Antibody Fv variants against an Aquimarina TonB-dependent receptor

The target was a TonB-dependent receptor from Aquimarina, with the sequence: MGATIRGKIVDQKSKQPVKEAAITLTITGMTRLVDIAQVTDDFGSFLWNDLEPGAYDILIMAGGYTNRKISILLNTNEEQEIFIELF

The starting Fv, numbered sequentially along each of VH and VL, was: VH: EVQLVQSGAEVKKPGASVKVSCKASGYTFTRYVMHWVRQAPGQGLEWIGGIIPALGQPYYRRKFQGRVTMTADTSTSTVYMELSSLRSEDTAVYYCARGPELNDPEPIYFEYWGQGTLVTVSS VL: DVQVTQSPSSLSASVGDRVTITCRSSQSSGFLGFGGPASWYLHKPGKAPQLLIYDTANRASGVPDRFSGSGSGTDFTLTISSLQPEDFATYYCLQDWGDILTFGQGTKVEIK

Structure prediction before any mutation:
């Protein structure tokens, strides 16, 4: 039982999915991974569930794109959906 | 309109502590991270750390770990930064700065800044 | 810590000049290989820093279109297409390295 982060990553210009982008999740301000790093699927999608409430940083790295860090505040059992554009 | 109003200038001796406040208004205080940045005379800008007011959760640049304490009071929309064991090189103007909204897919940047608080550390 | 170097550290220019300032990280990216986009700030004595450019290329509200940003990876550029009298100031880039935020050392733009 826990909170969920789901997201979708697209190219800012073409709006096409960014596949196989590396995504890591850490607790904000810490350098330790919360879970195994993921890569986006063929639709540019990713998902973490069963998360404790708190603040998290999502680090996004994909070849040919500027990297991005996004900070997410999750409440108990909250589902957050994020849409990310890379360029 | 977003405003960040800081406490007034401080003069301290080496070894003392200073606590600077930053009162926020014009936005939902708990939806943003508040950051602290300083500038020593003749030097560039230096990021110190940030705090998540919704959780009371700070995080600090390693250089300041152990000497800095950041707290937030959500009832007054105010963040505090306390720097202990002051040295002459801690003389600087200290700024609070608001990061982007949490849960927003924006990278970190500082659009709104406090007016700055001069802290002078002298013997 | 990851270092961010601006070039040049200072320059002299005349009103109307095109000015280019670069921002480059010293080594590999920060935590887990992360190196984020740049933002750019103008700073004048006695005032708080002013955001000019965020997310590498987006102008902040009220910022004139003579300011533009570009770059990727570890290399970012601020360009002022035609310098105005109010543009004489110190300019800073900021980069996010996953676990820390680092400002460049600054570029002072002075009147020739």
């Amino acid at each position: 039982m826990g909170a969920t982060i789901r997201g979708k990553i697209v190219d800012q210009k073409s709006k096409q999915p960014v596949k196989e982008a590396a995504i890591t999740l850490t607790i904000t301000g810490m350098t330790r991974l919360v879970d195994i790093a993921q890569v986006t699927d063929d639709f540019g999608s990713f998902l973490w569930n069963d998360l404790e409430p708190g603040a998290y940083d999502i680090l996004i790295m994909a070849g040919g794109y500027t990297n991005r860090k996004i900070s997410i505040l999750l409440n108990t059992n909250e589902e957050q959906e994020i849409f990310i554009e890379l360029f | 309109e977003v405003q960040l109003v800081q406490s007034g200038a401080e003069v301290k001796k080496p070894g003392a502590s200073v606590k600077v406040s930053c009162k926020a208004s014009g936005y939902t205080f708990t939806r943003y991270v508040m950051h602290w940045v300083r500038q020593a005379p003749g030097q560039g800008l230096e990021w110190i750390g940030g705090i998540i007011p919704a959780l009371g959760q700070p995080y600090y640049r390693r250089k300041f770990q152990g000497r800095v304490t950041m707290t937030a009071d959500t009832s007054t929309s105010t963040v505090y930064m306390e720097l202990s064991s002051l040295r002459s090189e801690d003389t600087a103007v200290y700024y609070c700065a608001r990061g982007p909204e949490l849960n927003d897919p924006e990278p970190i940047y500082f659009e709104y800044w406090g007016q700055g608080t001069l802290v002078t550390v002298s013997s | 810590d990851v270092q961010v170097t601006q070039s040049p550290s200072s320059l002299s220019a005349s009103v109307g000049d095109r000015v280019t300032i670069t921002c480059r990280s010293s080594q590999s990216s920060g935590f887990l290989g992360f190196g984020g986009p740049a933002s750019w700030y103008l700073h004048k004595p006695g005032k708080a820093p002013q955001l000019l450019i965020y997310d590498t290329a987006n102008r902040a509200s009220g910022v004139p279109d003579r300011f533009s940003g570009s770059g990727s990876g570890t290399d970012f550029t601020l360009t002022i297409s035609s310098l105005q009298p109010e543009d004489f100031a110190t300019y800073y880039c900021l980069q996010d390295w996953g676990d820390i935020l680092t400002f460049g050392q600054g570029t002072k733009v002075e009147i020739k």

All structures and effects on binding described here were predicted by computation, and none was measured.

The first design, VL G33Y/D55Y, came out far behind the starting Fv in the prediction. VL Asp55 had formed a salt bridge with target Arg68 and rested against Phe87, while VL Gly33 had only grazed target Met61 and Asn67. The variant could not be placed reliably on the target. Loss of the charge pair and added bulk were both plausible causes, but this design did not separate them.

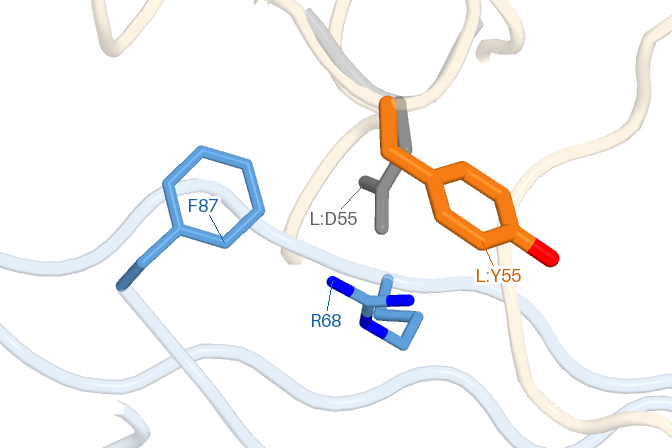
VL D55Y, overlaid on the earlier design's pose, with the old side chain in gray, the new one in orange and target Arg68 and Phe87 in blue. These views use one predicted model apiece and draw its polar contacts as dashes; the text follows the consensus of the predictions, so the two can differ.

VH P105G also fell far behind the start in the prediction. The proline, in CDR-H3, had lain against target Phe83, and with glycine no dependable binding mode emerged. Glycine removes a nonpolar ring and frees the backbone, so the replacement may have cost both a contact surface and the shape of the loop.

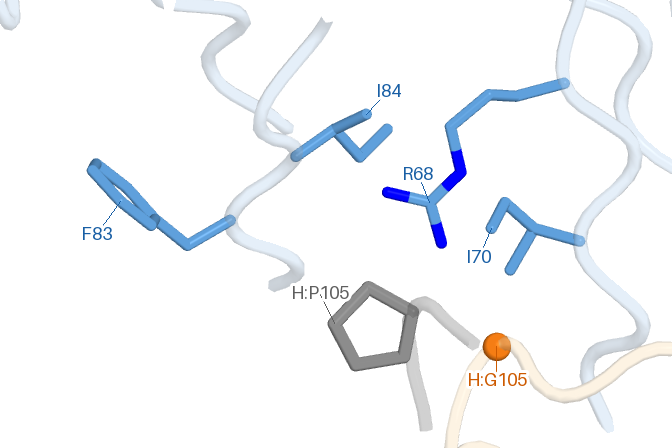
VH P105G with target Arg68, Ile70, Phe83 and Ile84.

The prediction put VL D96G far behind the start. Asp96, in CDR-L3, had packed against target Lys69 and formed a salt bridge with it. Glycine has no side chain to do either, which probably explained the result, although the modelled complex was too uncertain to show new contacts.

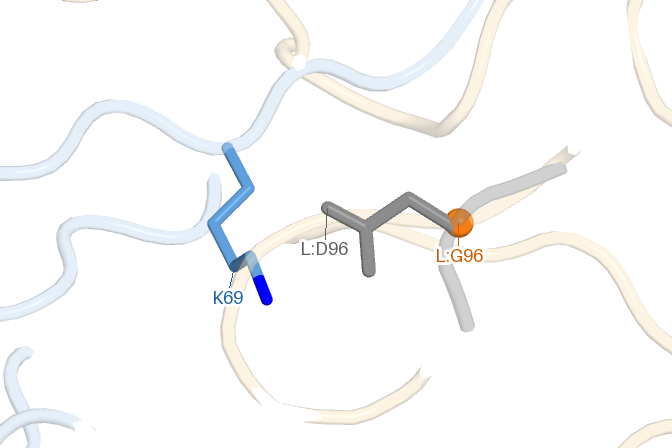
VL D96G, overlaid on the earlier design's pose, with target Lys69.

With VL G36H/D96W, the design again came out far behind in the prediction. Tryptophan removed the acidic partner of target Lys69, and histidine added a ring where VL Gly36 had lightly touched target Thr66 and Asn67. No reliable arrangement of the complex was obtained. Losing VL Asp96 had already been costly by itself, so the effect of the histidine remained unknown.

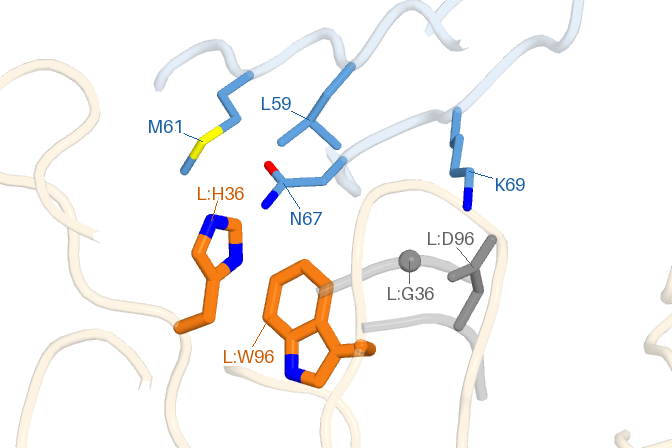
VL G36H/D96W with target Leu59, Met61, Asn67 and Lys69.

VL P37K/T56W trailed the start by a wide margin in the prediction. Pro37 of CDR-L1 had rested on target Thr66, and Thr56 of CDR-L2 on target Phe87. Both new side chains were larger, and the lysine brought positive charge toward a region containing target Arg68. Crowding or repulsion was therefore possible, but the variant's placement was uncertain and neither replacement could be singled out.

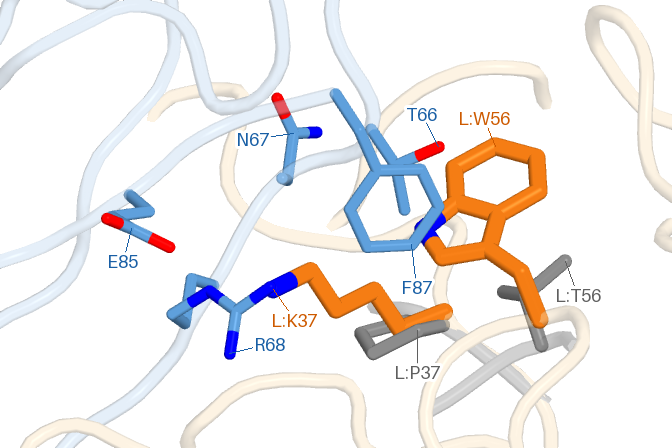
VL P37K/T56W, overlaid on the earlier design's pose, with target Thr66, Asn67, Arg68, Glu85 and Phe87.

VH D104V came out far ahead in the prediction and became the best design so far. This CDR-H3 position only brushed target Ile70, whether as aspartate or valine, and VL Thr56 lost its contact with target Phe87, so the contacts did not explain the gain. Valine may have avoided the cost of partly shielding a charge from water near a nonpolar residue. Its preference for an extended backbone may also have helped the adjacent VH Asn103 pair with the target strand at Ser71.

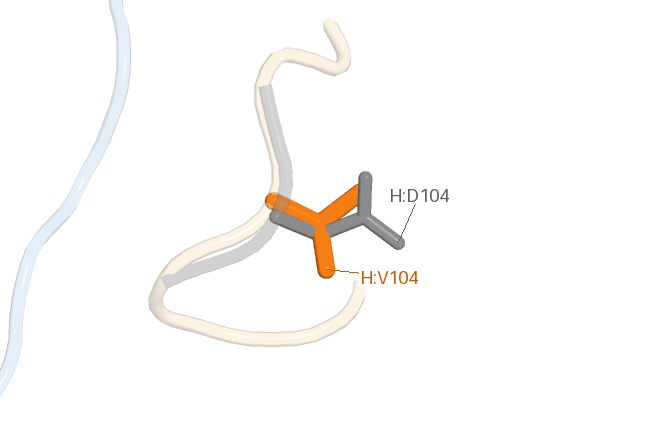
Close-up of VH D104V, with no target residue near enough to be drawn.

Added to that design, VH P107Q came out behind in the prediction. Pro107 of CDR-H3 had packed against target Arg68. Glutamine kept this contact and added a hydrogen bond to the backbone of target Lys69. The contacts thus gave no reason for the decline, although the new bond may not have repaid the cost of ordering a long, polar side chain.

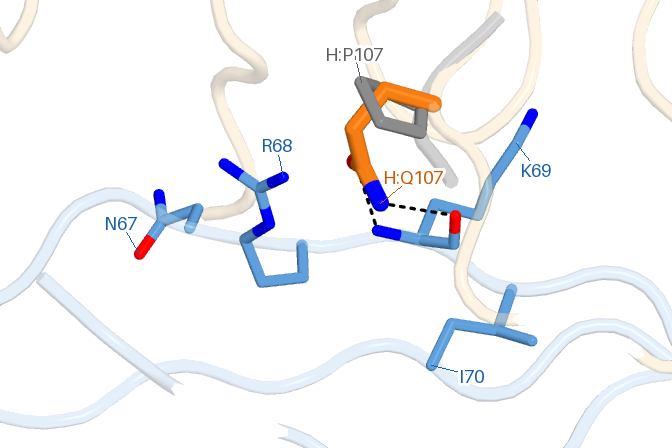
VH P107Q with target Asn67, Arg68, Lys69 and Ile70.

VH I52V moved ahead of the best design so far in the prediction and was carried forward with VH D104V. Ile52, in CDR-H2, had contacted target Thr28, and valine lay against both Thr28 and Ala55. The shorter side chain, still branched and nonpolar, may have let the loop settle more closely against these small target residues.

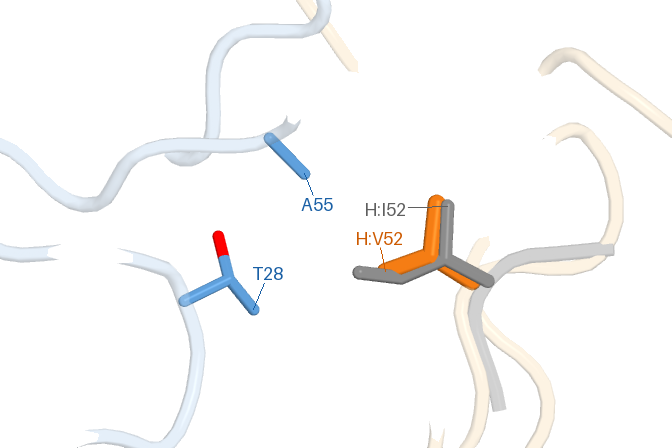
VH I52V with target Thr28 and Ala55.

The design VH L55F/VL F31S finished behind in the prediction. In CDR-H2, phenylalanine kept the leucine's contacts with target Gly54 and Leu73 but exchanged Ala55 for Pro53. In CDR-L1, Phe31 had covered target Thr26, Thr31 and Leu59, whereas serine scarcely reached Thr31. VH Ala54 gained packing against target Leu73, and VH Gln57 packed against target Ala55 and hydrogen-bonded to its backbone. However, VH Asn103, VH Pro107 and VL Leu32 lost their packing with target Gln80, Arg68 and Thr24, respectively. Removal of the VL aromatic ring was a plausible cause, but neither replacement was tested alone.

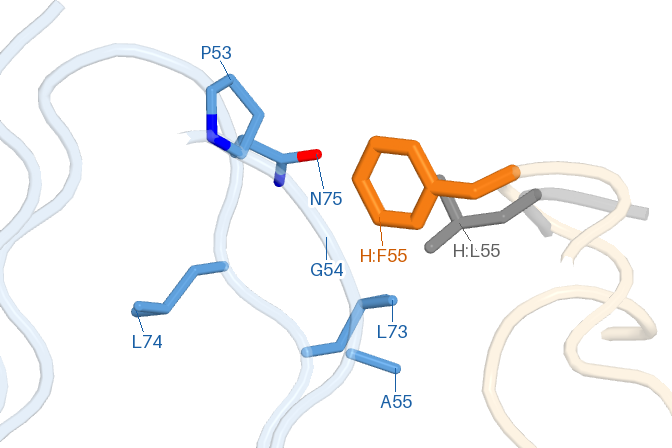
VH L55F with target Pro53, Gly54, Ala55, Leu73, Leu74 and Asn75.

VH P107S was about level with the best design so far in the prediction and was not kept. Serine hydrogen-bonded to target Arg68 where proline had packed against it. VH Pro105 shifted from target Ile70 to Ile84 and gained a backbone hydrogen bond to Arg68, and VH Asn103 gained packing with target Leu73. Meanwhile, VL Asp55 lost its salt bridge to target Arg68. These changes apparently offset one another, suggesting that this position could accept a small substitute more readily than the longer glutamine.

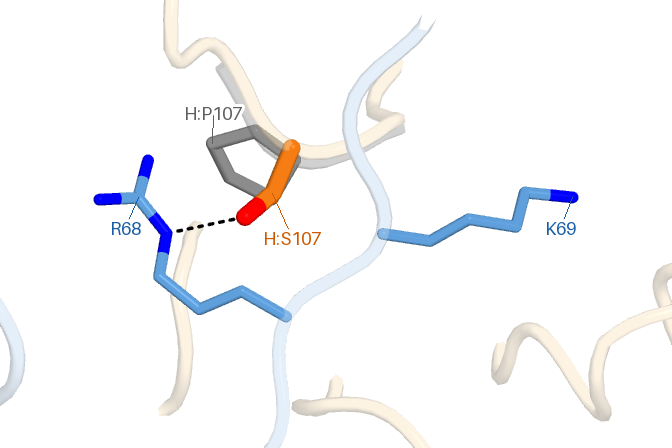
VH P107S with target Arg68 and Lys69.

In the prediction, VL G33V came out far behind. Valine made only the same glancing contact with target Met61 as glycine, but nearby VL Phe31 came away from target Thr26 and Thr31, and VH Pro107 from target Arg68. The harm therefore appeared indirect, perhaps because CDR-L1 needed a backbone conformation that glycine adopts most easily.

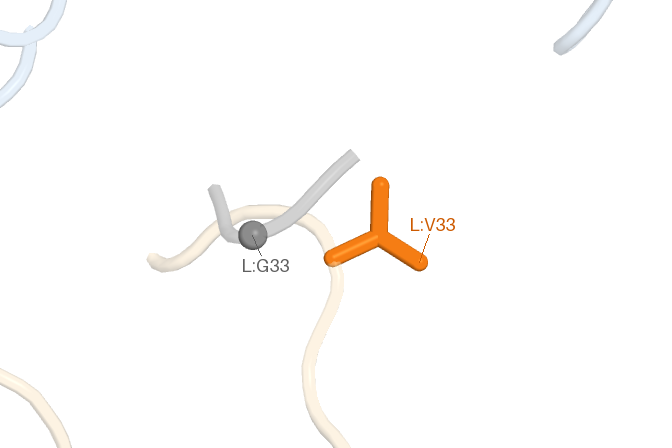
Close-up of VL G33V, with no target residue near enough to be drawn.

VL G33Y, this time alone, likewise ended far behind in the prediction. Tyrosine gave up the light contact with target Met61 and found no consistent partner. VL Phe31 lost target Thr26 and Leu59, and VH Pro107 again lost target Arg68. Both a branched and an aromatic side chain had now disturbed VL Phe31, supporting a role for the glycine in shaping the loop.

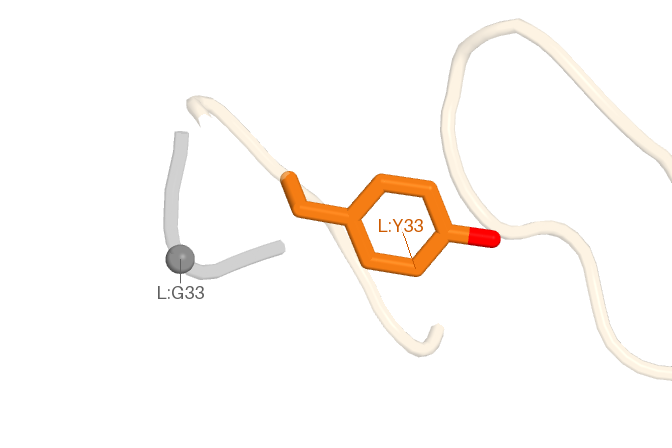
Close-up of VL G33Y, with no target residue close enough to appear.

The replacement VL F34V left the design far behind in the prediction. Phe34 of CDR-L1 had spanned target Leu59, Met61, Asn67, Arg68 and Lys69, and valine reached only Asn67. Packing was also lost between VL Phe31 and target Leu59, and between VH Pro107 and target Arg68. Nonpolar character alone seemed insufficient, since covering this broad patch probably required the reach and flat face of the ring.

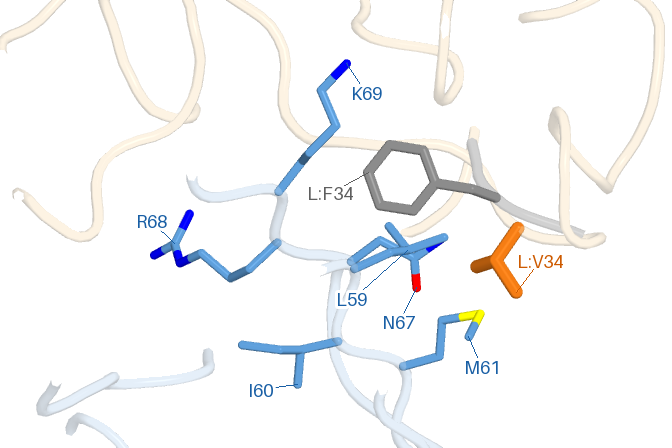
VL F34V with target Leu59, Ile60, Met61, Asn67, Arg68 and Lys69.

VL L32V dropped far behind the best design so far in the prediction. Leu32 of CDR-L1 had rested on target Thr24, and the valine variant had no well-defined position on the target. Valine is shorter and branches closer to the backbone, so it may have fallen short of the surface or distorted the loop. The leucine's modest contact did not by itself explain so large an effect.

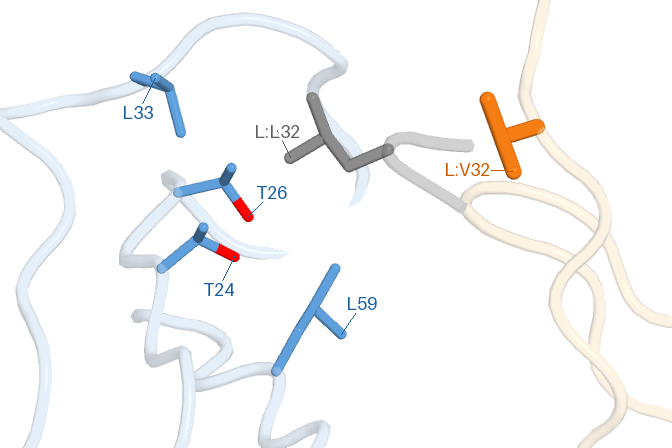
VL L32V, overlaid on the earlier design's pose, with target Thr24, Thr26, Leu33 and Leu59.

VH V33I/G56N came out ahead in the prediction, and both replacements were kept. In CDR-H1, Val33 had made no lasting contact, while the longer isoleucine just reached target Thr28 and Ser71. Position 56, in CDR-H2, had no steady contact as either glycine or asparagine. Better filling of the interface or a change in loop conformation could have contributed, but the gain could not be assigned to either replacement.

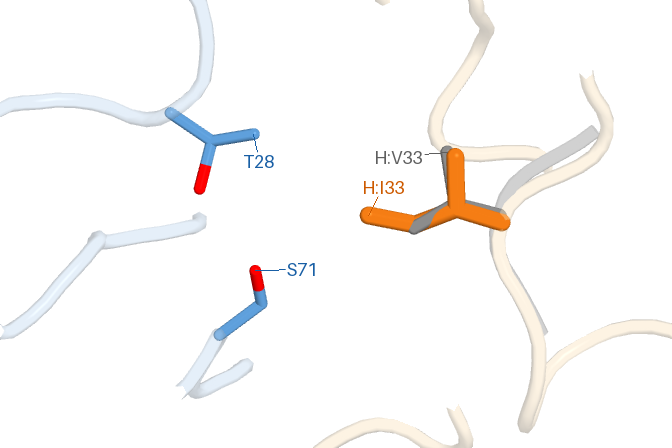
VH V33I with target Thr28 and Ser71.

Against this new best design so far, the prediction placed VL D96E far behind. Glutamate preserved both the packing and the salt bridge with target Lys69. However, VL Gly98 lost its backbone hydrogen bond to that lysine, and VL Phe31 lost target Thr26 and Leu59. New hydrogen bonds from VH Gln57 and VL Asp99 to the target backbone at Thr28 and Gly29, respectively, did not compensate, nor did added packing on Gly29. The extra methylene probably displaced the surrounding loops, suggesting that length mattered here as well as charge.

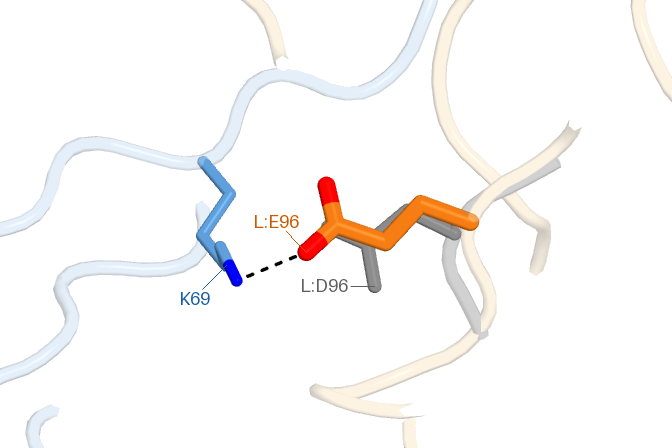
VL D96E with target Lys69.

The best design overall carried VH V33I/I52V/G56N/D104V with an unchanged VL. It came out far ahead of the start in the prediction, and its interface was modelled with confidence.

Its sequence was: VH: EVQLVQSGAEVKKPGASVKVSCKASGYTFTRYIMHWVRQAPGQGLEWIGGIVPALNQPYYRRKFQGRVTMTADTSTSTVYMELSSLRSEDTAVYYCARGPELNVPEPIYFEYWGQGTLVTVSS VL: DVQVTQSPSSLSASVGDRVTITCRSSQSSGFLGFGGPASWYLHKPGKAPQLLIYDTANRASGVPDRFSGSGSGTDFTLTISSLQPEDFATYYCLQDWGDILTFGQGTKVEIK

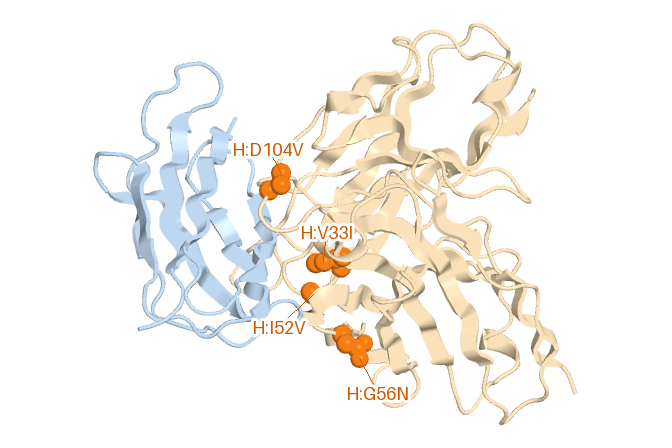
The whole final complex, with the target in pale blue, the Fv in pale orange and the side chains that differ from the start as orange spheres.

Overall, the predictions favored a binder that engaged the target segment from Thr66 to Leu73 with both chains. In VL, they favored an aromatic Phe34 over the patch around target Leu59 and Met61, supported by Phe31, Leu32 and a glycine at position 33. Aspartate specifically was preferred at VL 96, opposite target Lys69. VL Asp55 paired with target Arg68, although it was never replaced alone and one design lost that bridge without falling behind. The backbones of VL Gly35 and Gly98 supplied hydrogen bonds to target Asn67 and Lys69.

In VH, the favored design paired Asn103 with the target backbone at Ser71 and Leu73, and set Leu55 and Leu102 against target Leu73. The predictions preferred a nonpolar valine to aspartate at VH 104, proline to glycine at VH 105, and the compact valine to isoleucine at VH 52. They also favored VH Ile33 and Asn56 as a pair, and accepted proline or serine at VH 107. They disfavored glutamine at VH 107, added side chains at VL Gly33, smaller nonpolar residues in CDR-L1, and removal or lengthening of the acid at VL 96. An added hydrogen bond was not enough to improve predicted binding, particularly when nearby packing was lost.